The surface this binder covers on RecX, a regulatory protein from Bacteroidia, is built mostly from helices. It has a hydrophobic stretch of isoleucine, valine, methionine and phenylalanine, along with a tryptophan and a scattering of acidic and basic side chains. The binder is a miniprotein of 67 residues.

Here is the target: MDFKTALNKASSLCSRQEQCCFDIRKKLQKWNVLPDDQEKILDLLVQEKFIDESRFATSYVRDKFRFNNWGREKIRWQLKQKGISNENIDHALAQIDEDEYKKTLSSLLKKKKEQLKNTEFNKVKAALIRNAVSKGFEMDIIFPIVEQLLLKNQKN

And here is the starting design: MSERDERDLERDNSRRLRERIAALERIIKELEGEDDPYFRPVRGRVMRYLMDVIEQLRRRERELRRR

Co-folded model of the target and the binder:
């Protein structure tokens, strides 16, 4: 694919949705764009603000938390694989409201607990922790919530 | 509350701590077998957290037995 065609196609993708350099580079490689042209295209897209990795990180965090219910650790891991800087990742993750974050996790775990109503108590606790960890939530937030959700069963 | 009632309560609390420790040890065993590609990178932190909780409970259980 020639330089002008690839630049126009990549610019169009950026206009429809926030993009990062890693994802656009993969598309340019798939389109058989020459390596020197790949770097020139990426430089232009960044210079012209078609790509802004702070903007990308913020959009990614919001979408993954709100629509996929991912915790901060899973979102961070994914953004690191895309080569996003720690500064941009930290800034984007800090925008998640802490109360909303805990409420989302608590709601997810309540639903999971209902699915496990005929399961042994210790297996329920392990399954809740496993489920929340696999979604990328932090143990220091998971453990107190799980303990609280199961507390009334132990007070009897 | 008599001394007898306090000692009975302490033995009950010590037993509950031992049961909680055993439950956490079983949870660690359940999680050791987890193969989810996302869980593997964080396994060490999860296990370290749970083992720290167990150690705190063991310390408290030892204190109750001595009294």

The binder's first helix lays Leu24 against the target's Phe143, and Ile27 and Leu31 along the target's stretch from Lys125 to Arg130. Its second helix sets Tyr38 beside the target's Trp77, while Phe39, Val46, Tyr49, Leu50 and Val53 cover the target's Val133, Met139 and Phe143. Salt bridges join the binder's Arg20, Glu34 and Arg45 to the target's Glu147, Arg130 and Glu73, respectively.

Every structure and outcome we discuss is a computed prediction, untested by experiment. Each round mutates the binder, starting from the best design so far.

## Round 1: R26Y

We begin in the first helix with R26Y: a probable wash for binding. Arg26 rests against the target's Asn122, whereas the tyrosine meets its Ala126. Elsewhere the binder's Pro37 reaches the target's Trp77, but other contacts go, including that of binder Leu50 with target Phe143. Gains and losses may cancel, and we keep the starting design.

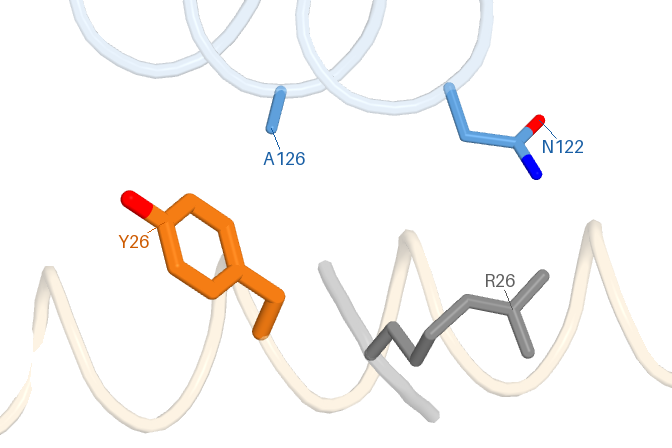
R26Y beside the target's Asn122 and Ala126, with the old side chain gray, the new one orange and target residues blue. Throughout, dashed lines are the polar contacts of just the one model drawn; the text counts only contacts that most of the models share.

## Round 2: L31A

For L31A, the predicted result is a large loss of binding relative to the best design so far. Leu31, in the first helix, leans on the target's Arg130, and with alanine the binder can no longer be placed reliably. Arginine has a hydrocarbon stem that leucine can cover, and a lone methyl group probably falls short.

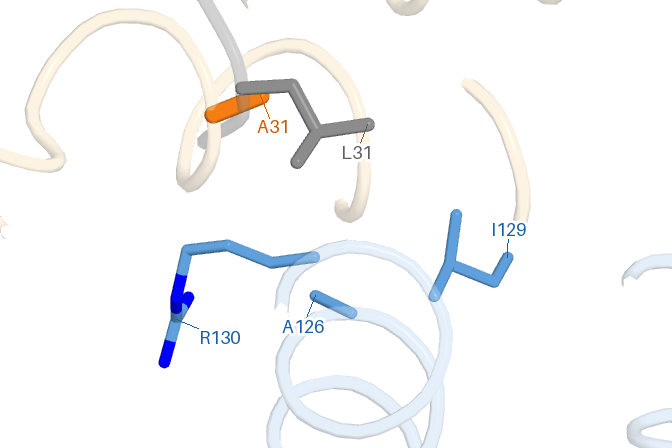
L31A with the target's Ala126, Ile129 and Arg130.

## Round 3: D36E+F39N

Next comes D36E+F39N, and the computed verdict is a greatly impaired binder. Asp36, in the loop, only grazes the target's Ser134, while Phe39, in the second helix, sits against the target's Val133. The variant has no dependable arrangement on RecX. A polar amide facing valine is a plausible cause, but this round cannot separate the mutations.

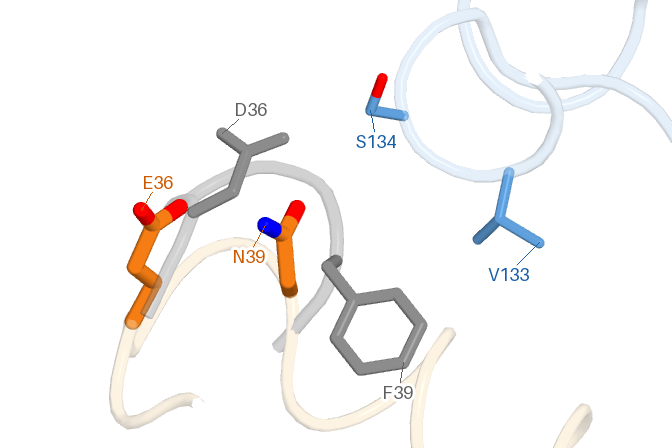
D36E+F39N laid onto the earlier design's pose, near the target's Val133 and Ser134.

## Round 4: L50Y

The L50Y variant, built from the starting design, is modelled as much the weaker binder. Leu50 reaches from the second helix to the target's Met139 and Phe143, and with tyrosine the binder's position becomes uncertain. The larger ring and its hydroxyl may fit poorly in this greasy spot.

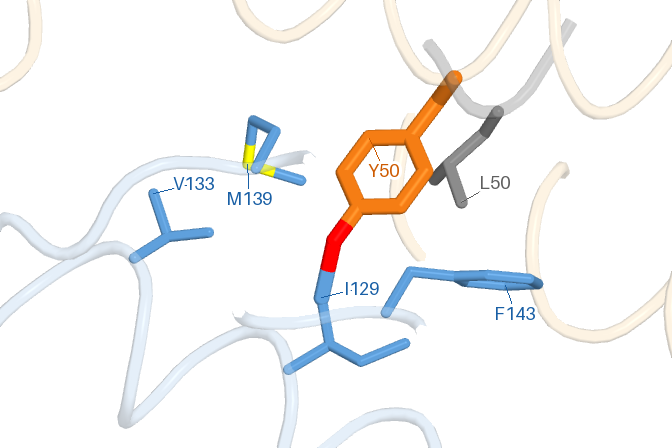
L50Y among the target's Ile129, Val133, Met139 and Phe143.

## Round 5: L31E

We would expect L31E to bind far more weakly than the best design so far. Glutamate might seem a natural partner for the target's Arg130, which Leu31 touches, yet no trustworthy complex emerges. Together with the alanine result, this suggests that the position needs nonpolar bulk more than an opposite charge.

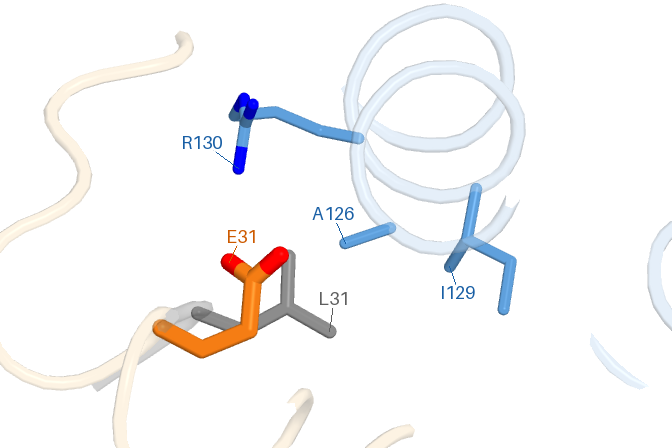
L31E superimposed on the earlier design's pose, with the target's Ala126, Ile129 and Arg130.

## Round 6: Y49W

Now Y49W: a probable impairment. Tyr49, in the second helix, lies across the target's Met139, Asp140 and Phe143. The tryptophan variant's placement is too uncertain for us to read its contacts. Both residues are aromatic, so the ring's shape or the lost hydroxyl may matter.

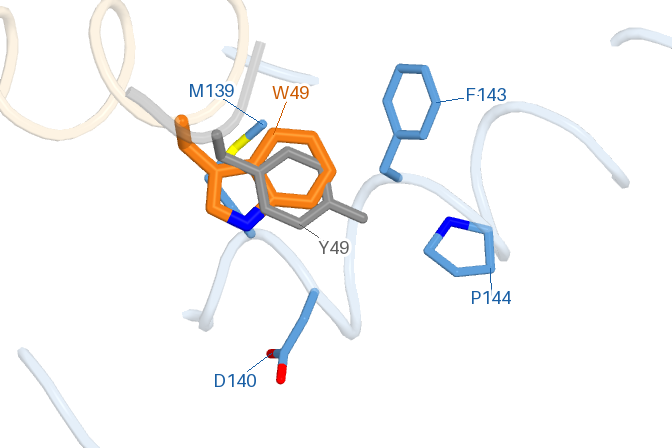
Y49W with the target's Met139, Asp140, Phe143 and Pro144.

## Round 7: F39L

When we examine F39L, the prediction is a loss of binding against the best design so far. Phe39 covers the target's Val133, and leucine leaves the binder without a well-defined docking position. Since leucine is also hydrophobic, the reach or flat face of the ring seems to count.

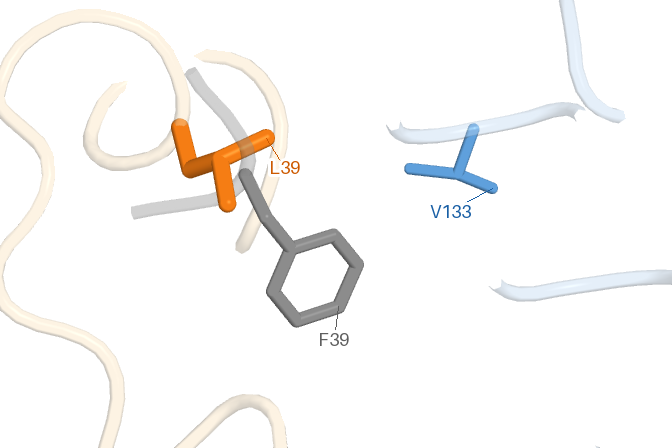
F39L next to the target's Val133.

## Round 8: I27V+L31R

For I27V+L31R, the modelled verdict is a severely impaired binder. These first-helix positions cover the target's Lys125, Ala126, Ile129 and Arg130, and the variant finds no convincing fit. Valine shortens one side chain, and arginine brings positive charge to an already basic patch. Either could contribute, though the result agrees with the other replacements of Leu31.

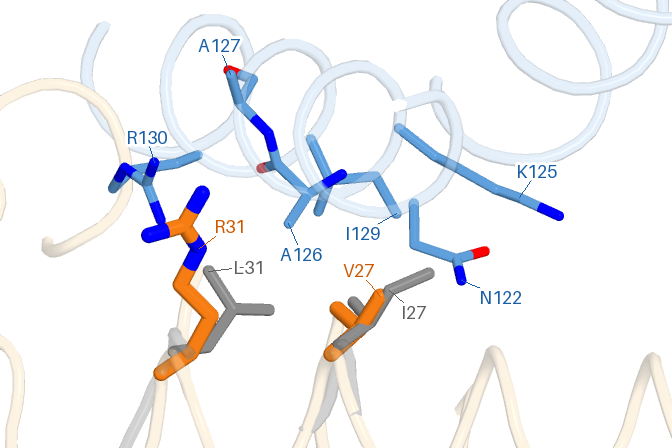
I27V+L31R laid onto the earlier design's pose, with target residues including Lys125, Ala126, Ile129 and Arg130.

## Round 9: R20D+Y49D

R20D+Y49D, again made from the starting design, is predicted to be the weaker binder. Originally Arg20 pairs with the target's Glu147, and Tyr49 covers the target's Met139, Asp140 and Phe143. The new complex cannot be modelled with confidence. Each aspartate would face an acidic neighbour, so repulsion is plausible, but we cannot divide the blame.

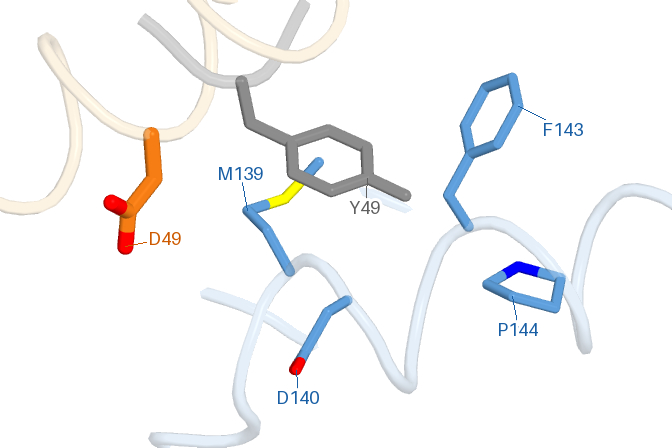
Y49D with the target's Met139, Asp140, Phe143 and Pro144.

## Round 10: P41H

We would expect P41H to bind far more tightly than the best design so far. Pro41, early in the second helix, scarcely reaches the target's Trp77, whereas histidine settles against it. The imidazole ring probably offers the indole a broader surface, and removing proline may also ease the helix. We carry P41H forward.

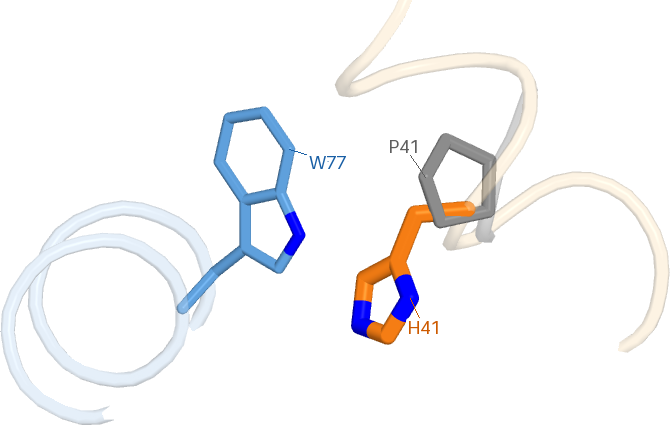
P41H beside the target's Trp77.

## Round 11: L24M

L24M on this new background: probably no change in binding. Leucine and methionine both reach from the first helix to the target's Phe143. They are similar in size and apparently do the same hydrophobic job, so Leu24 stays.

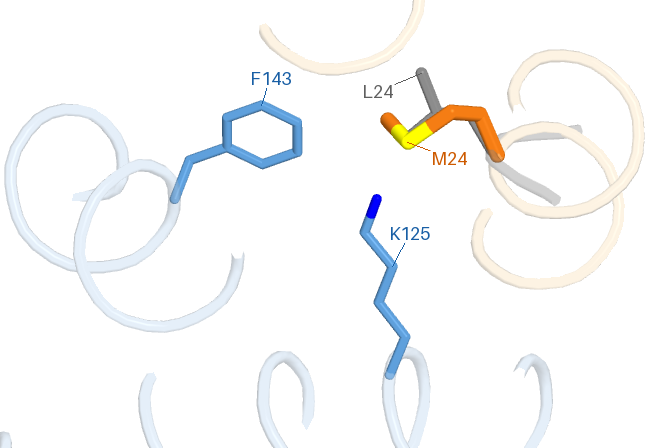
L24M with the target's Lys125 and Phe143.

## Round 12: D12R+I27T

For D12R+I27T, the computed result is a gain in binding over the best design so far. Both lie in the first helix, where position 12 makes no lasting target contact before or after. Ile27 touches the target's Lys125, Ala126 and Ile129, while threonine here keeps only Ala126.

Relative to the preceding design, the binder's Glu30 gains contact with the target's Lys123 and Ala126, and its Glu34 recovers a salt bridge to the target's Arg130. A smaller residue may let the helix settle differently, but neither mutation is tested alone. Both go forward.

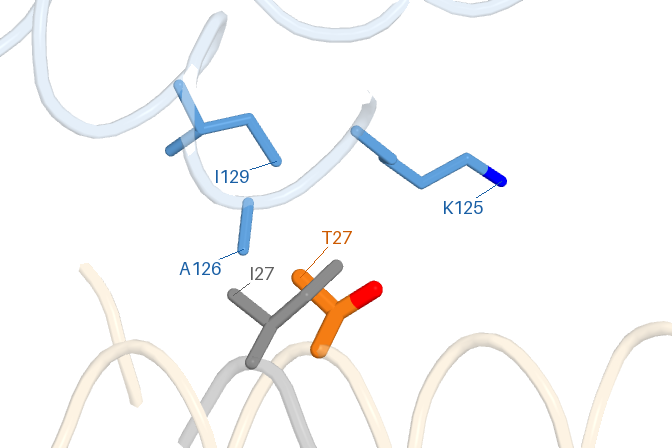
I27T with the target's Lys125, Ala126 and Ile129.

## Round 13: D36L+V46W

We turn to D36L+V46W, and the predicted verdict is a much poorer binder. In the loop, leucine makes fuller contact with the target's Ser134 than aspartate does. In the second helix, tryptophan keeps Val46's target partners, Val133 and Met139, and adds Glu73 and Glu138.

However, the binder's Glu30 leaves the target's Lys123 and Ala126, and its Glu34 no longer lies along the target's Arg130. Extra bulk in one place may unseat the binder in another. Neither mutation is kept.

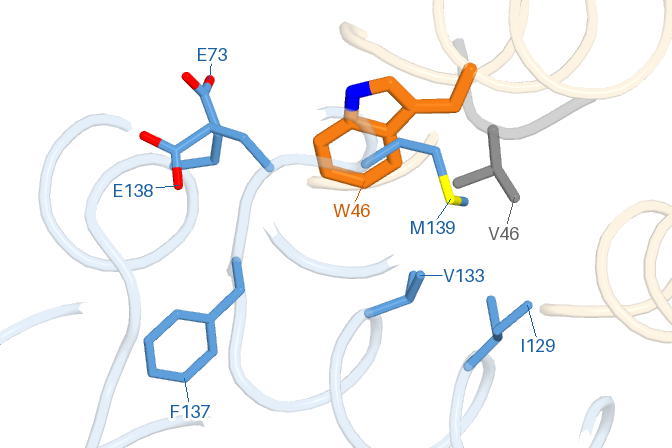
V46W amid target residues including Glu73, Val133, Glu138 and Met139.

## Round 14: Y38R

Y38R, built from the best design so far, is by a wide margin the weaker binder in the prediction. Tyr38, in the second helix, nestles among the target's Glu73, Lys74, Trp77, Ser134 and Gly136, with a hydrogen bond to the Lys74 backbone. Arginine gives these up and puts its positive charge near that lysine, and the binder's His41 loses the target's Trp77. Repulsion and lost packing probably act together.

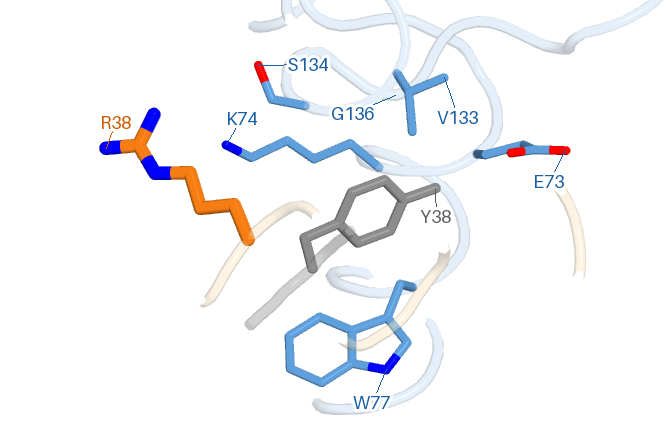
Y38R with the target's Glu73, Lys74, Trp77, Val133, Ser134 and Gly136.

## Round 15: Y38M

We would expect Y38M to bind more tightly than the best design so far. Methionine keeps tyrosine's target neighbours without the backbone hydrogen bond, and the binder's Asp36 now rests against the target's Ser134. So neither the ring nor that bond appears essential. The site seems to suit an uncharged side chain that fills it, perhaps better a flexible one. We carry Y38M forward.

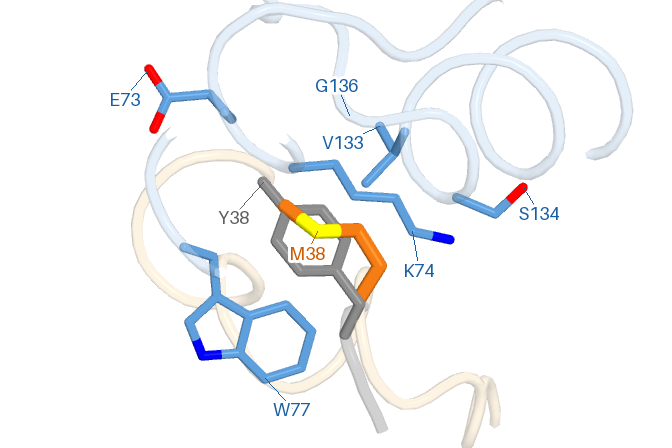
Y38M with the target's Glu73, Lys74, Trp77, Val133, Ser134 and Gly136.

## Round 16: V42S+L50Y

With V42S+L50Y, modelled binding shows a large loss against the best design so far. In the second helix, serine merely brushes the target's Val133, as valine does, and tyrosine keeps leucine's target partners, Met139 and Phe143. The binder's Glu30 trades packing for a salt bridge with the target's Lys123. These contacts do not explain the loss, though L50Y alone fares badly in round 4 and is the likelier cause.

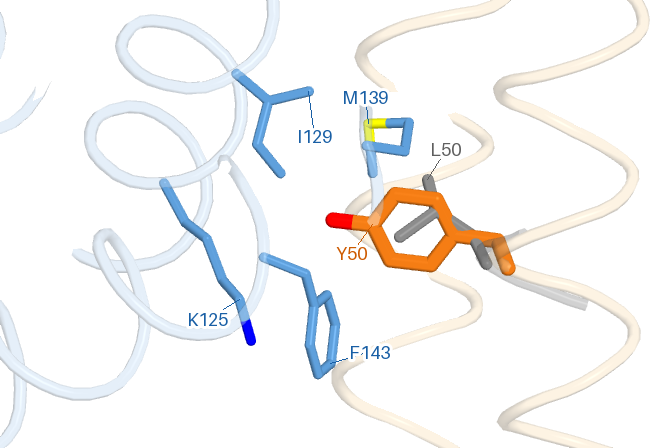
L50Y with the target's Lys125, Ile129, Met139 and Phe143.

## Round 17: E19K

For E19K, the computed verdict is a roughly equivalent binder. Neither residue at this first-helix position holds a steady contact with RecX, which probably explains why reversing the charge matters so little. A backbone hydrogen bond appears between binder Glu30 and target Arg130 without evident benefit, and we keep Glu19.

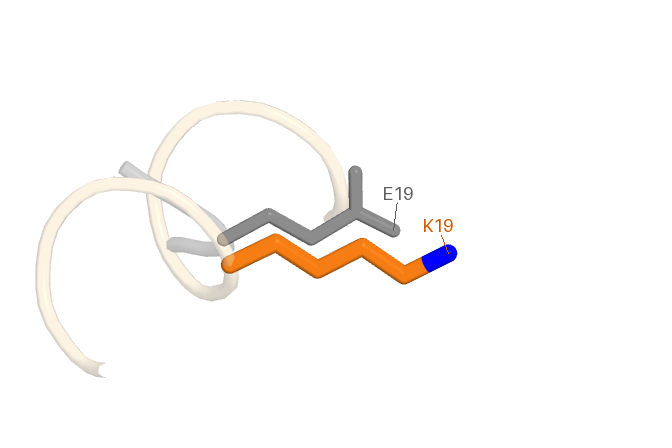
E19K, with no target residue close enough to be drawn.

## What this surface asks of a binder

The best design overall carries D12R+I27T+Y38M+P41H. It is predicted to bind far better than the start, with a confidently modelled interface.

Here is its sequence: MSERDERDLERRNSRRLRERIAALERTIKELEGEDDPMFRHVRGRVMRYLMDVIEQLRRRERELRRR

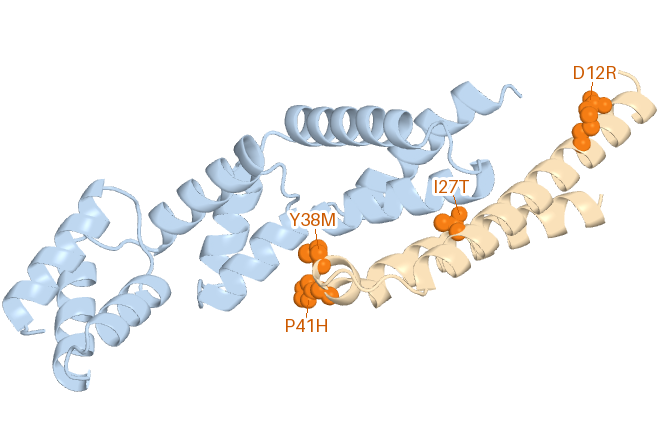
The whole final complex, with the target pale blue, the binder pale orange and the side chains of D12R+I27T+Y38M+P41H as orange spheres.

Around the target's Trp77, the predictions favor histidine at binder position 41 and an uncharged, space-filling residue at 38, with methionine ahead of tyrosine. Over the target's Val133, Met139 and Phe143, they favor keeping the binder's Phe39, Tyr49 and Leu50, and accept leucine or methionine at 24. The binder's Val46 and Val53 complete this patch, though neither is probed alone. Against the target's Arg130, leucine is preferred at 31. Threonine at 27 is favored together with arginine at 12, and the salt bridges from the binder's Arg20, Glu34 and Arg45 remain, their separate worth unknown.

The predictions argue against shrinking or charging binder position 31, placing positive charge at 38 beside the target's Lys74, removing the ring at 39, and enlarging 49, 50 or possibly 46. What they favor on this surface is a close fit of mostly nonpolar side chains, sized so that both helices stay seated.